# Substitutions in a minibinder against a DUF2132 domain-containing protein

The target is a DUF2132 domain-containing protein from Comamonadaceae.

Target sequence: MAAPSSAAPPAVPPQPGNPLHGVTLEAIVTALAEHYGWEDLGQRINIRCFTSEPSVASSLKFLRKTPWAREKVESLYLFMLRENRRASPPVHNFPPPRT

Starting binder sequence: SEEAEEDAEEIKELIAEAAELIKDDSSPDIQSALQAATDMLNEPDEISMDFFESVMEENLRRYRRRSRRRNRGRVIRVFRRIIRVMRRRWRRLQ

Backbone model:
């Protein structure tokens, strides 16, 4: 599936300073596993919860206690979002809304 | 093995030295390095050695560029010794 999910959801709010505001770690791991698959994800971030019997639940257990690994996972998620935005060019000549 | 246990004790001592050197340092880069070293010491099967080393080196590169502490060079040298002893221990555990 090449298209980004329509749930690109979280239409990231224009939040200064924290692009992940309102995004749960569970959503991040779920999206990464769906986008990359566990095999590619474990190659990019080589931790056991991604490479040995991987699941969202086991990944959350490890990442919640391991902030340095969580940072890598969050950075990869943001990279994925940037790549999805480039693959789906914005529509930027639509007319302004009228009341 | 006894040699790997000796390495683990050396790593514990190095982590304690690093923690003392950075006790007033709020840098997230160096605090992340300290936590990663502690986690690798305690749960070496959870993290690949290559990934651990990559994470440590990235944190240390950021720390060198971002820190204004006069002792940053000494801190980095202690963490690099941690990486070296950790790799030696990992080889002995294989």
């Amino acid at each position: 599936m090449a298209a980004p999910s329509s749930a690109a959801p979280p239409a990231v709010p224009p939040q200064p300073g924290n692009p992940l505001h309102g995004v749960t770690l569970e959503a991040i791991v779920t999206a990464l596993a769906e986008h990359y698959g566990w095999e590619d994800l474990g190659q990019r971030i080589n931790i056991r919860c991604f490479t040995s019997e991987p699941s969202v639940a086991s990944s959350l257990k490890f990442l919640r206690k391991t902030p340095w690994a969580r940072e890598k996972v969050e950075s990869l998620y943001l990279f994925m979002l940037r790549e999805n935005r480039r693959a789906s060019p914005p529509v930027h000549n639509f007319p302004p809304p009228r009341t | 093995s006894e040699e790997a246990e000796e390495d683990a004790e050396e790593i514990k001592e190095l982590i304690a030295e690093a923690a003392e050197l950075i006790k007033d340092d709020s840098s997230p880069d160096i605090q992340s390095a300290l936590q990663a070293a502690t986690d690798m010491l305690n749960e070496p099967d959870e993290i690949s050695m290559d990934f651990f080393e990559s994470v440590m080196e990235e944190n240390l590169r950021r720390y060198r560029r971002r820190s204004r502490r006069r002792n940053r060079g000494r801190v980095i040298r202690v963490f690099r010794r941690i990486i070296r002893v950790m790799r030696r221990r990992w080889r002995r555990l294989q």

Every structure and every effect on binding described here is predicted by computation, not measured.

## Round 1: E43K

After E43K, is the binder predicted to bind more or less avidly?

Result: Apparently neither, so the starting design remains the baseline. Binder loop residue E43 forms a salt bridge with target K65, whereas lysine puts two positive charges close together. A new salt bridge between binder D45 and target R48 may offset the loss.

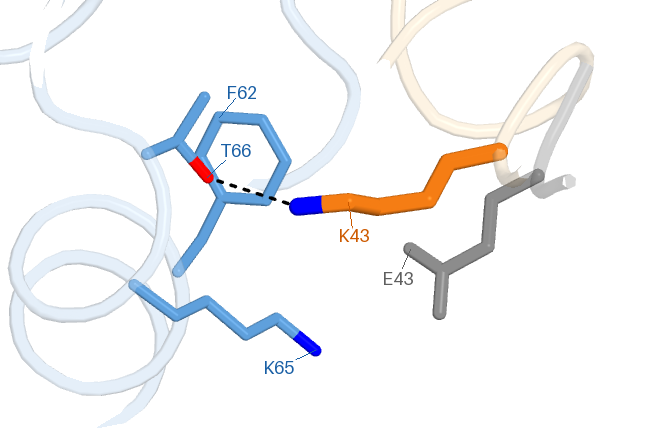
E43K near target F62, K65 and T66, with the old side chain gray, the new one orange and target residues blue. Dashes in these pictures mark polar contacts in a single prediction; the text counts only contacts that most of the models share.

## Round 2: D39P

Does D39P leave the target bound more firmly in the model than the baseline does?

Result: No, far less firmly. D39, in the binder's second helix, hydrogen bonds to target W68, and with proline the binder has no reliable placement. Proline cannot make that bond and tends to disrupt helices; either could contribute.

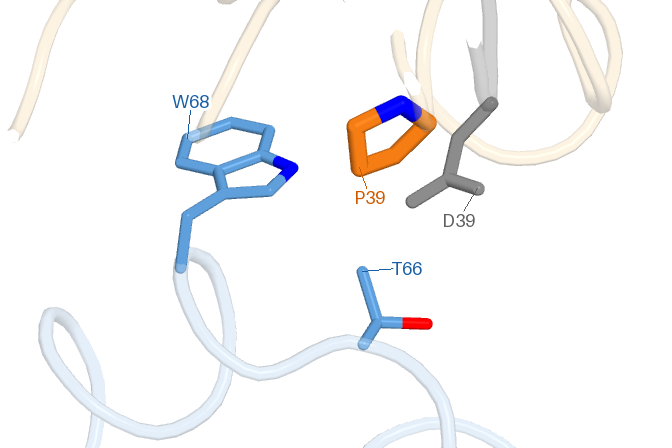
D39P with target T66 and W68.

## Round 3: I47F

Which direction does predicted binding move with I47F?

Result: Nowhere; it stays about flat, and the baseline stands. Binder loop residue I47 rests against target F62 and W68. Phenylalanine keeps both contacts and also reaches the target's own I47, while binder F51 loses its contact with target N46. The gain and loss may cancel.

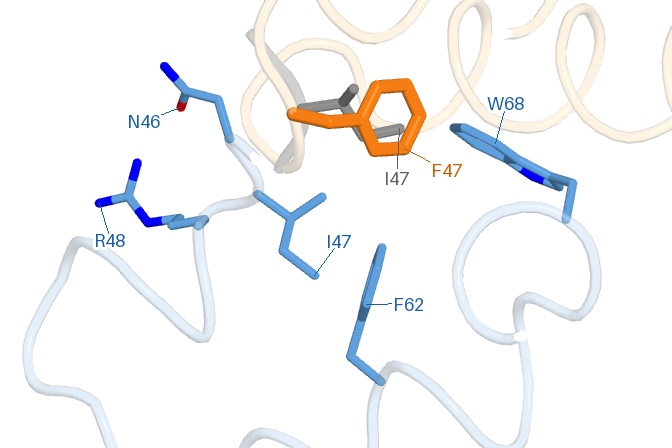
Binder I47F among target N46, I47, R48, F62 and W68.

## Round 4: D45M

Does D45M push the computed affinity up or down?

Result: Down, so the baseline keeps D45. At this binder loop position, aspartate and methionine both only graze target R48. The contacts do not explain the drop, though a nonpolar side chain may be a poorer neighbour for arginine.

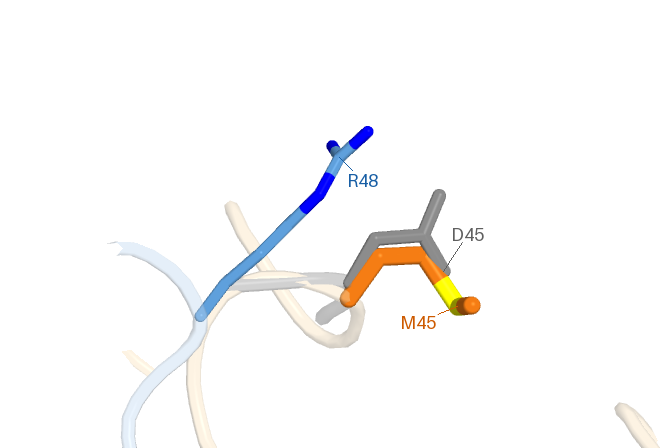
D45M beside target R48.

## Round 5: F51N

Weaker or stronger in the prediction: the binder with F51N?

Result: Far weaker. F51, in the binder's third helix, nestles against target I45, N46, I47, W68 and K72. With asparagine, no dependable complex emerges. A small polar amide probably cannot replace the broad hydrophobic surface of the ring.

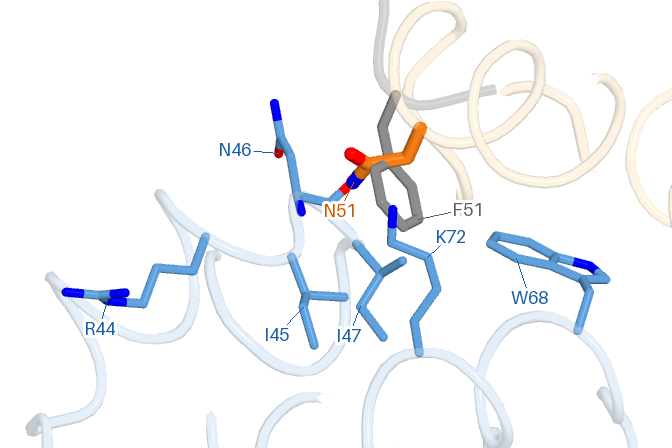
F51N among target R44, I45, N46, I47, W68 and K72.

## Round 6: S32I

If we make S32I, do we lose predicted affinity?

Result: Yes, it falls. S32, in the binder's second helix, lies at the fringe of target W68 and E71. Isoleucine packs against W68, which might seem helpful, so the contacts leave the decline unexplained. An added hydrophobic contact need not improve a design.

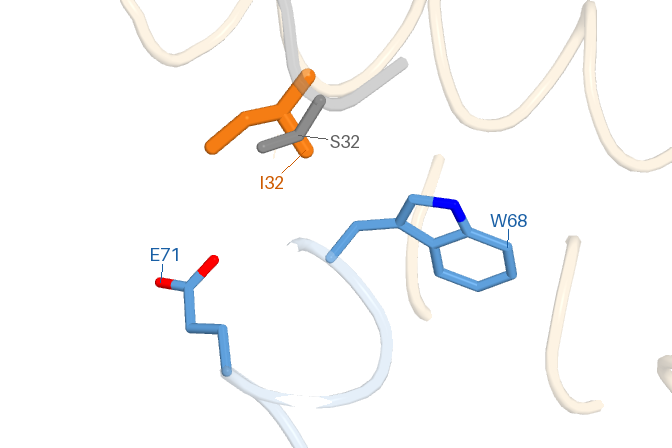
S32I with target W68 and E71.

## Round 7: A36W

After A36W, is the target expected to be bound more or less avidly?

Result: Far less avidly, it seems. A36, in the binder's second helix, sets its methyl group against target W68. The tryptophan variant cannot be placed with confidence, which suggests that there is no room for such a bulky side chain.

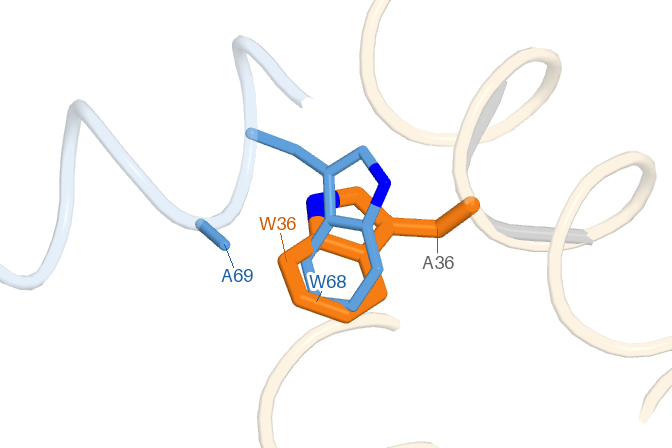
A36W laid onto the earlier design's pose, with target W68 and A69.

## Round 8: D39A

Is the target predicted to be held more firmly with D39A than with the baseline?

Result: No, much less firmly. Alanine removes the hydrogen bond from binder D39 to target W68, and the binding mode becomes uncertain. Alanine suits helices yet fails as proline does, so the loss of the aspartate side chain is the likely shared cause.

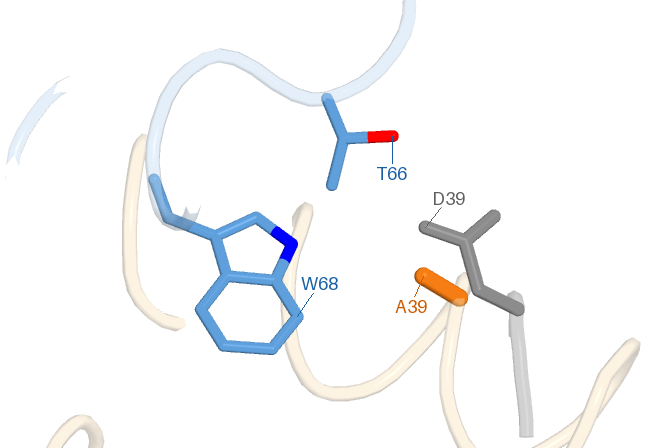
D39A with target T66 and W68.

## Round 9: D45Q

Which way does modelled binding move with D45Q?

Result: It stays roughly level, and the baseline is unchanged. Glutamine, like aspartate, only brushes target R48. Set beside the methionine result, this suggests that the binder's loop can spare the charge here if the side chain remains polar.

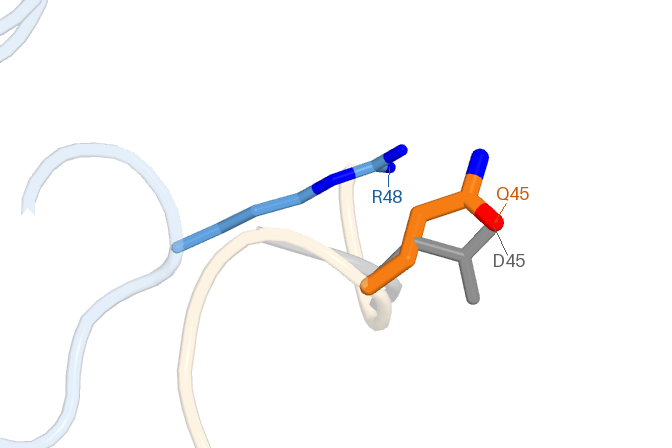
D45Q beside target R48.

## Round 10: D45E

Would you expect D45E to push the predicted affinity up or down?

Result: Up, and D45E enters the baseline. Binder E45 still makes only marginal contact with target R48, so no new bond explains the gain. Glutamate may bring a negative charge to a better position near the arginine, which would fit the lack of benefit from neutral glutamine and methionine.

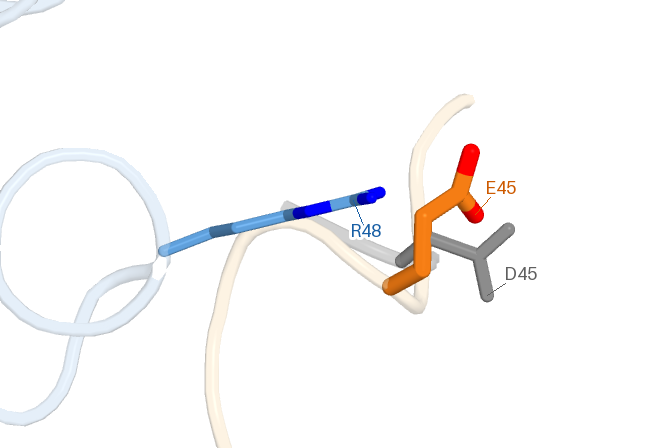
D45E beside target R48.

## Round 11: K12R

Weaker or stronger, as computed: the binder with K12R?

Result: Neither, and the baseline keeps K12. This position in the binder's first helix makes no lasting contact with the target as lysine or arginine. Exchanging positive residues away from the interface presumably changes little.

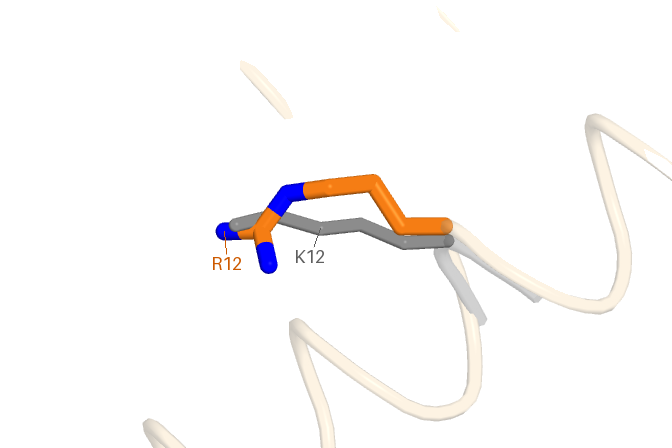
K12R, with no target residue close enough to be drawn.

## Round 12: I47L

If we make I47L, does the model show a loss of affinity?

Result: Yes, predicted affinity falls. In the binder's loop, leucine keeps the contact with target W68 but trades target F62 for target I47. The salt bridge from binder E43 to target K65 also disappears. Isoleucine and the tolerated phenylalanine both reach F62, so that contact may matter.

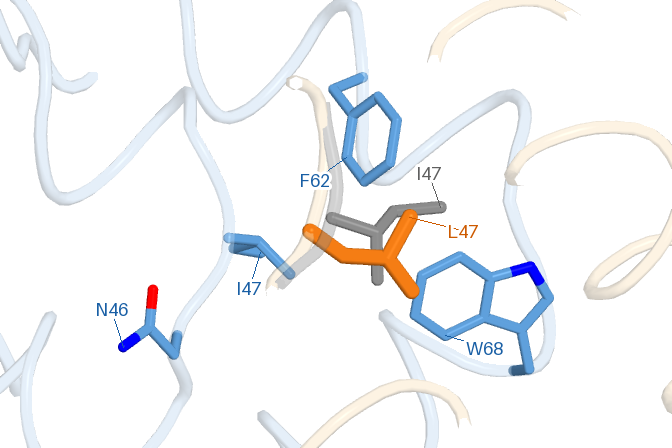
Binder I47L with target N46, I47, F62 and W68.

## Round 13: N59K

After N59K, does the modelled binder bind more or less avidly?

Result: More avidly, it seems, and N59K joins D45E in the baseline. N59, in the binder's third helix, has no consistent partner on the target, whereas lysine forms a salt bridge with target E71. That charge pair probably outweighs the lost packing of binder Q35 against target W68.

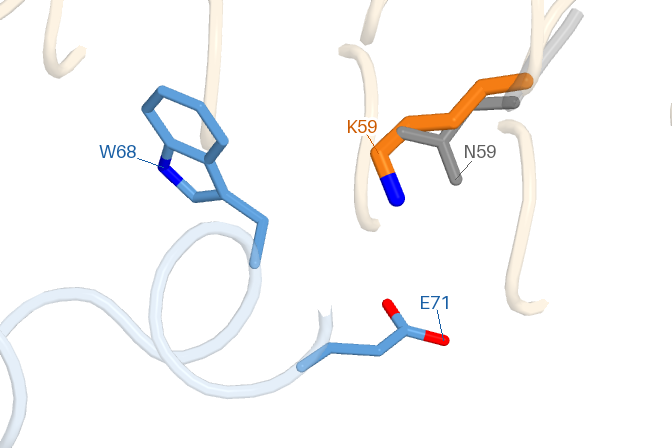
N59K with target W68 and E71.

## Round 14: F51L

Does F51L give a firmer predicted hold on the target than the baseline has?

Result: No, a far looser one. Leucine at binder position 51 retains target N46 but loses I45, I47, W68 and K72. Binder S48 also loses a hydrogen bond to the backbone of target N46, while binder E46 gains packing against target R48. Hydrophobicity alone seems insufficient to replace the ring.

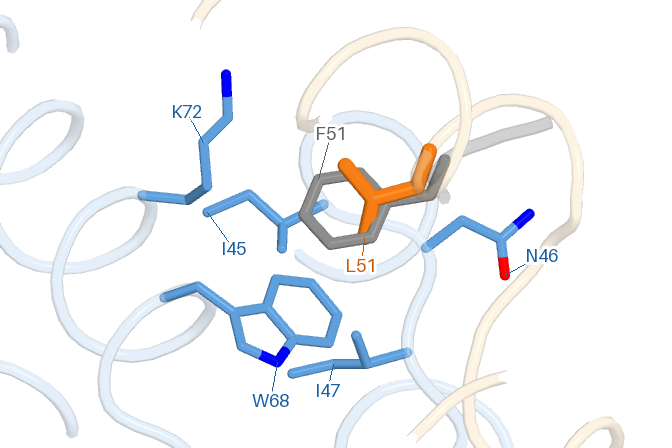
F51L among target I45, N46, I47, W68 and K72.

## Round 15: F51I

In which direction does F51I move computed binding?

Result: Steeply downward. With isoleucine replacing the binder ring that spans target I45, N46, I47, W68 and K72, no convincing bound arrangement is found. Asparagine, leucine and isoleucine all fare badly, suggesting that this site needs phenylalanine's size and flat aromatic shape.

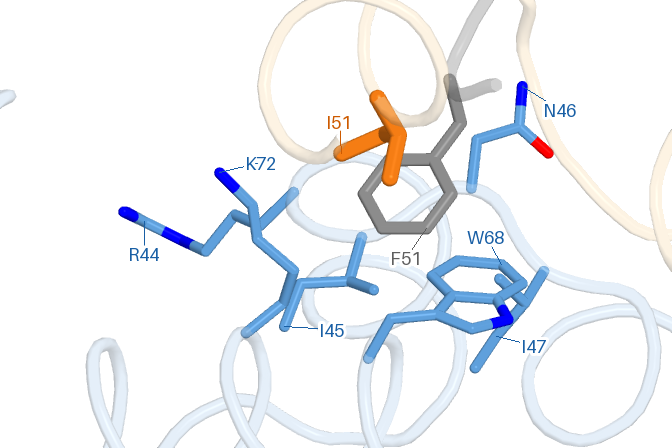
F51I among target R44, I45, N46, I47, W68 and K72.

## Round 16: S48G

Does S48G send the binder's modelled affinity up or down?

Result: Up, and S48G is added to the baseline. Binder loop residue S48 pairs backbone to backbone with target N46, makes a further hydrogen bond to its backbone and packs against it. Glycine keeps only the backbone pairing. The contacts do not account for the gain, though glycine's flexibility may let the loop fit with less strain.

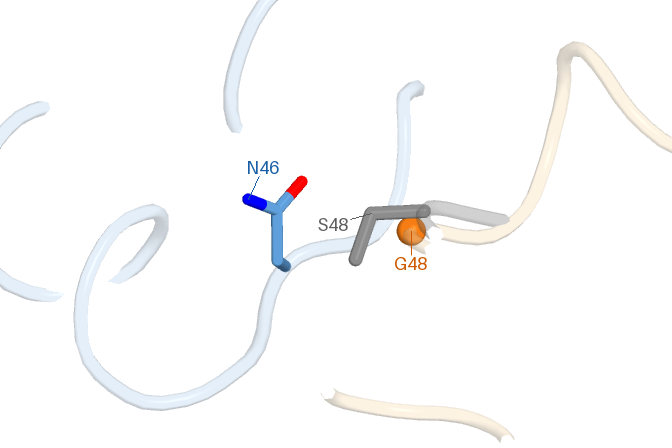
S48G beside target N46.

## Round 17: E58W

Weaker or stronger, by prediction: the binder with E58W?

Result: Much weaker. E58, in the binder's third helix, forms a salt bridge with target K72. Tryptophan instead lies against target E71 and K72, and binder F51 picks up a contact with target A69. On this charged patch, extra packing appears to be a poor substitute for a complementary charge.

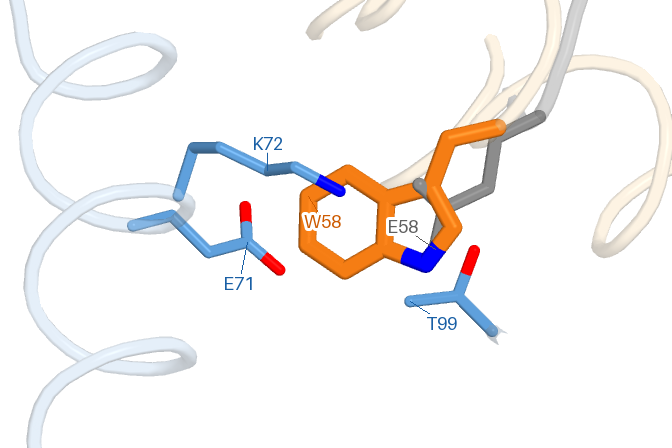
E58W with target E71, K72 and T99.

## Round 18: D50Y

If we make D50Y, is affinity expected to drop?

Result: Yes, predicted affinity falls sharply. D50, in the binder's third helix, has no persistent target contact, yet the tyrosine variant yields no trustworthy complex. The contacts offer no explanation. Aspartate may stabilize the beginning of the helix, or tyrosine may crowd the neighbouring interface.

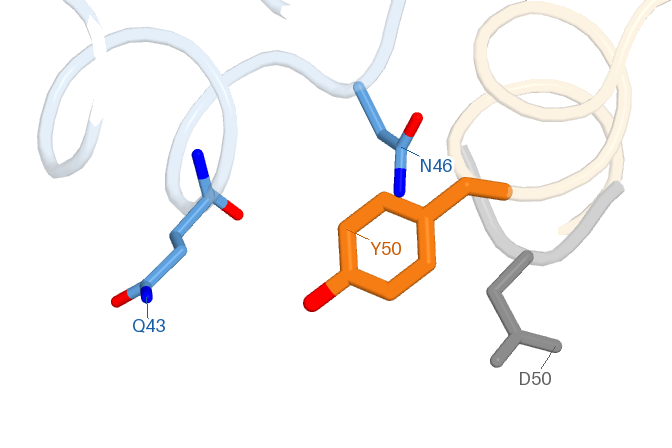
D50Y laid onto the earlier design's pose, with target Q43 and N46.

## The final design

The best design in the series carries D45E, S48G and N59K, and its predicted binding is far better than that of the start, with a confidently modelled interface.

Final binder sequence: SEEAEEDAEEIKELIAEAAELIKDDSSPDIQSALQAATDMLNEPEEIGMDFFESVMEEKLRRYRRRSRRRNRGRVIRVFRRIIRVMRRRWRRLQ

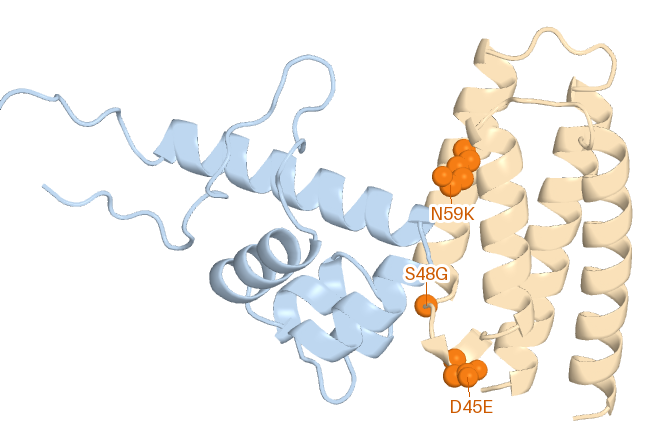
The whole final complex, with the target pale blue, the binder pale orange and the side chains that differ from the start as orange spheres.

## What this target wants from a binder

The predictions favor a binder that surrounds target W68, as binder A36, D39, I47, F51 and V55 do. They favor a small side chain at binder position 36, a hydrogen-bonding aspartate at 39 and phenylalanine at 51. Position 47 accepts isoleucine or phenylalanine, both of which reach target F62.

In the binder's loop, E46 and G48 form backbone hydrogen bonds with target R48 and N46, respectively. Glycine is preferred to serine at binder position 48, and glutamate is the best residue tried at 45. Along the third helix, the predictions favor complementary charges: binder E58 for target K72, and binder K59 for target E71. The salt bridge from binder E43 to target K65 appears more dispensable.

The predictions argue against tryptophan at binder positions 36 and 58, against replacing D39 and against shrinking F51. They also disfavor isoleucine at 32, methionine at 45, leucine at 47 and tyrosine at 50, where aspartate is worth keeping despite its lack of a steady target partner.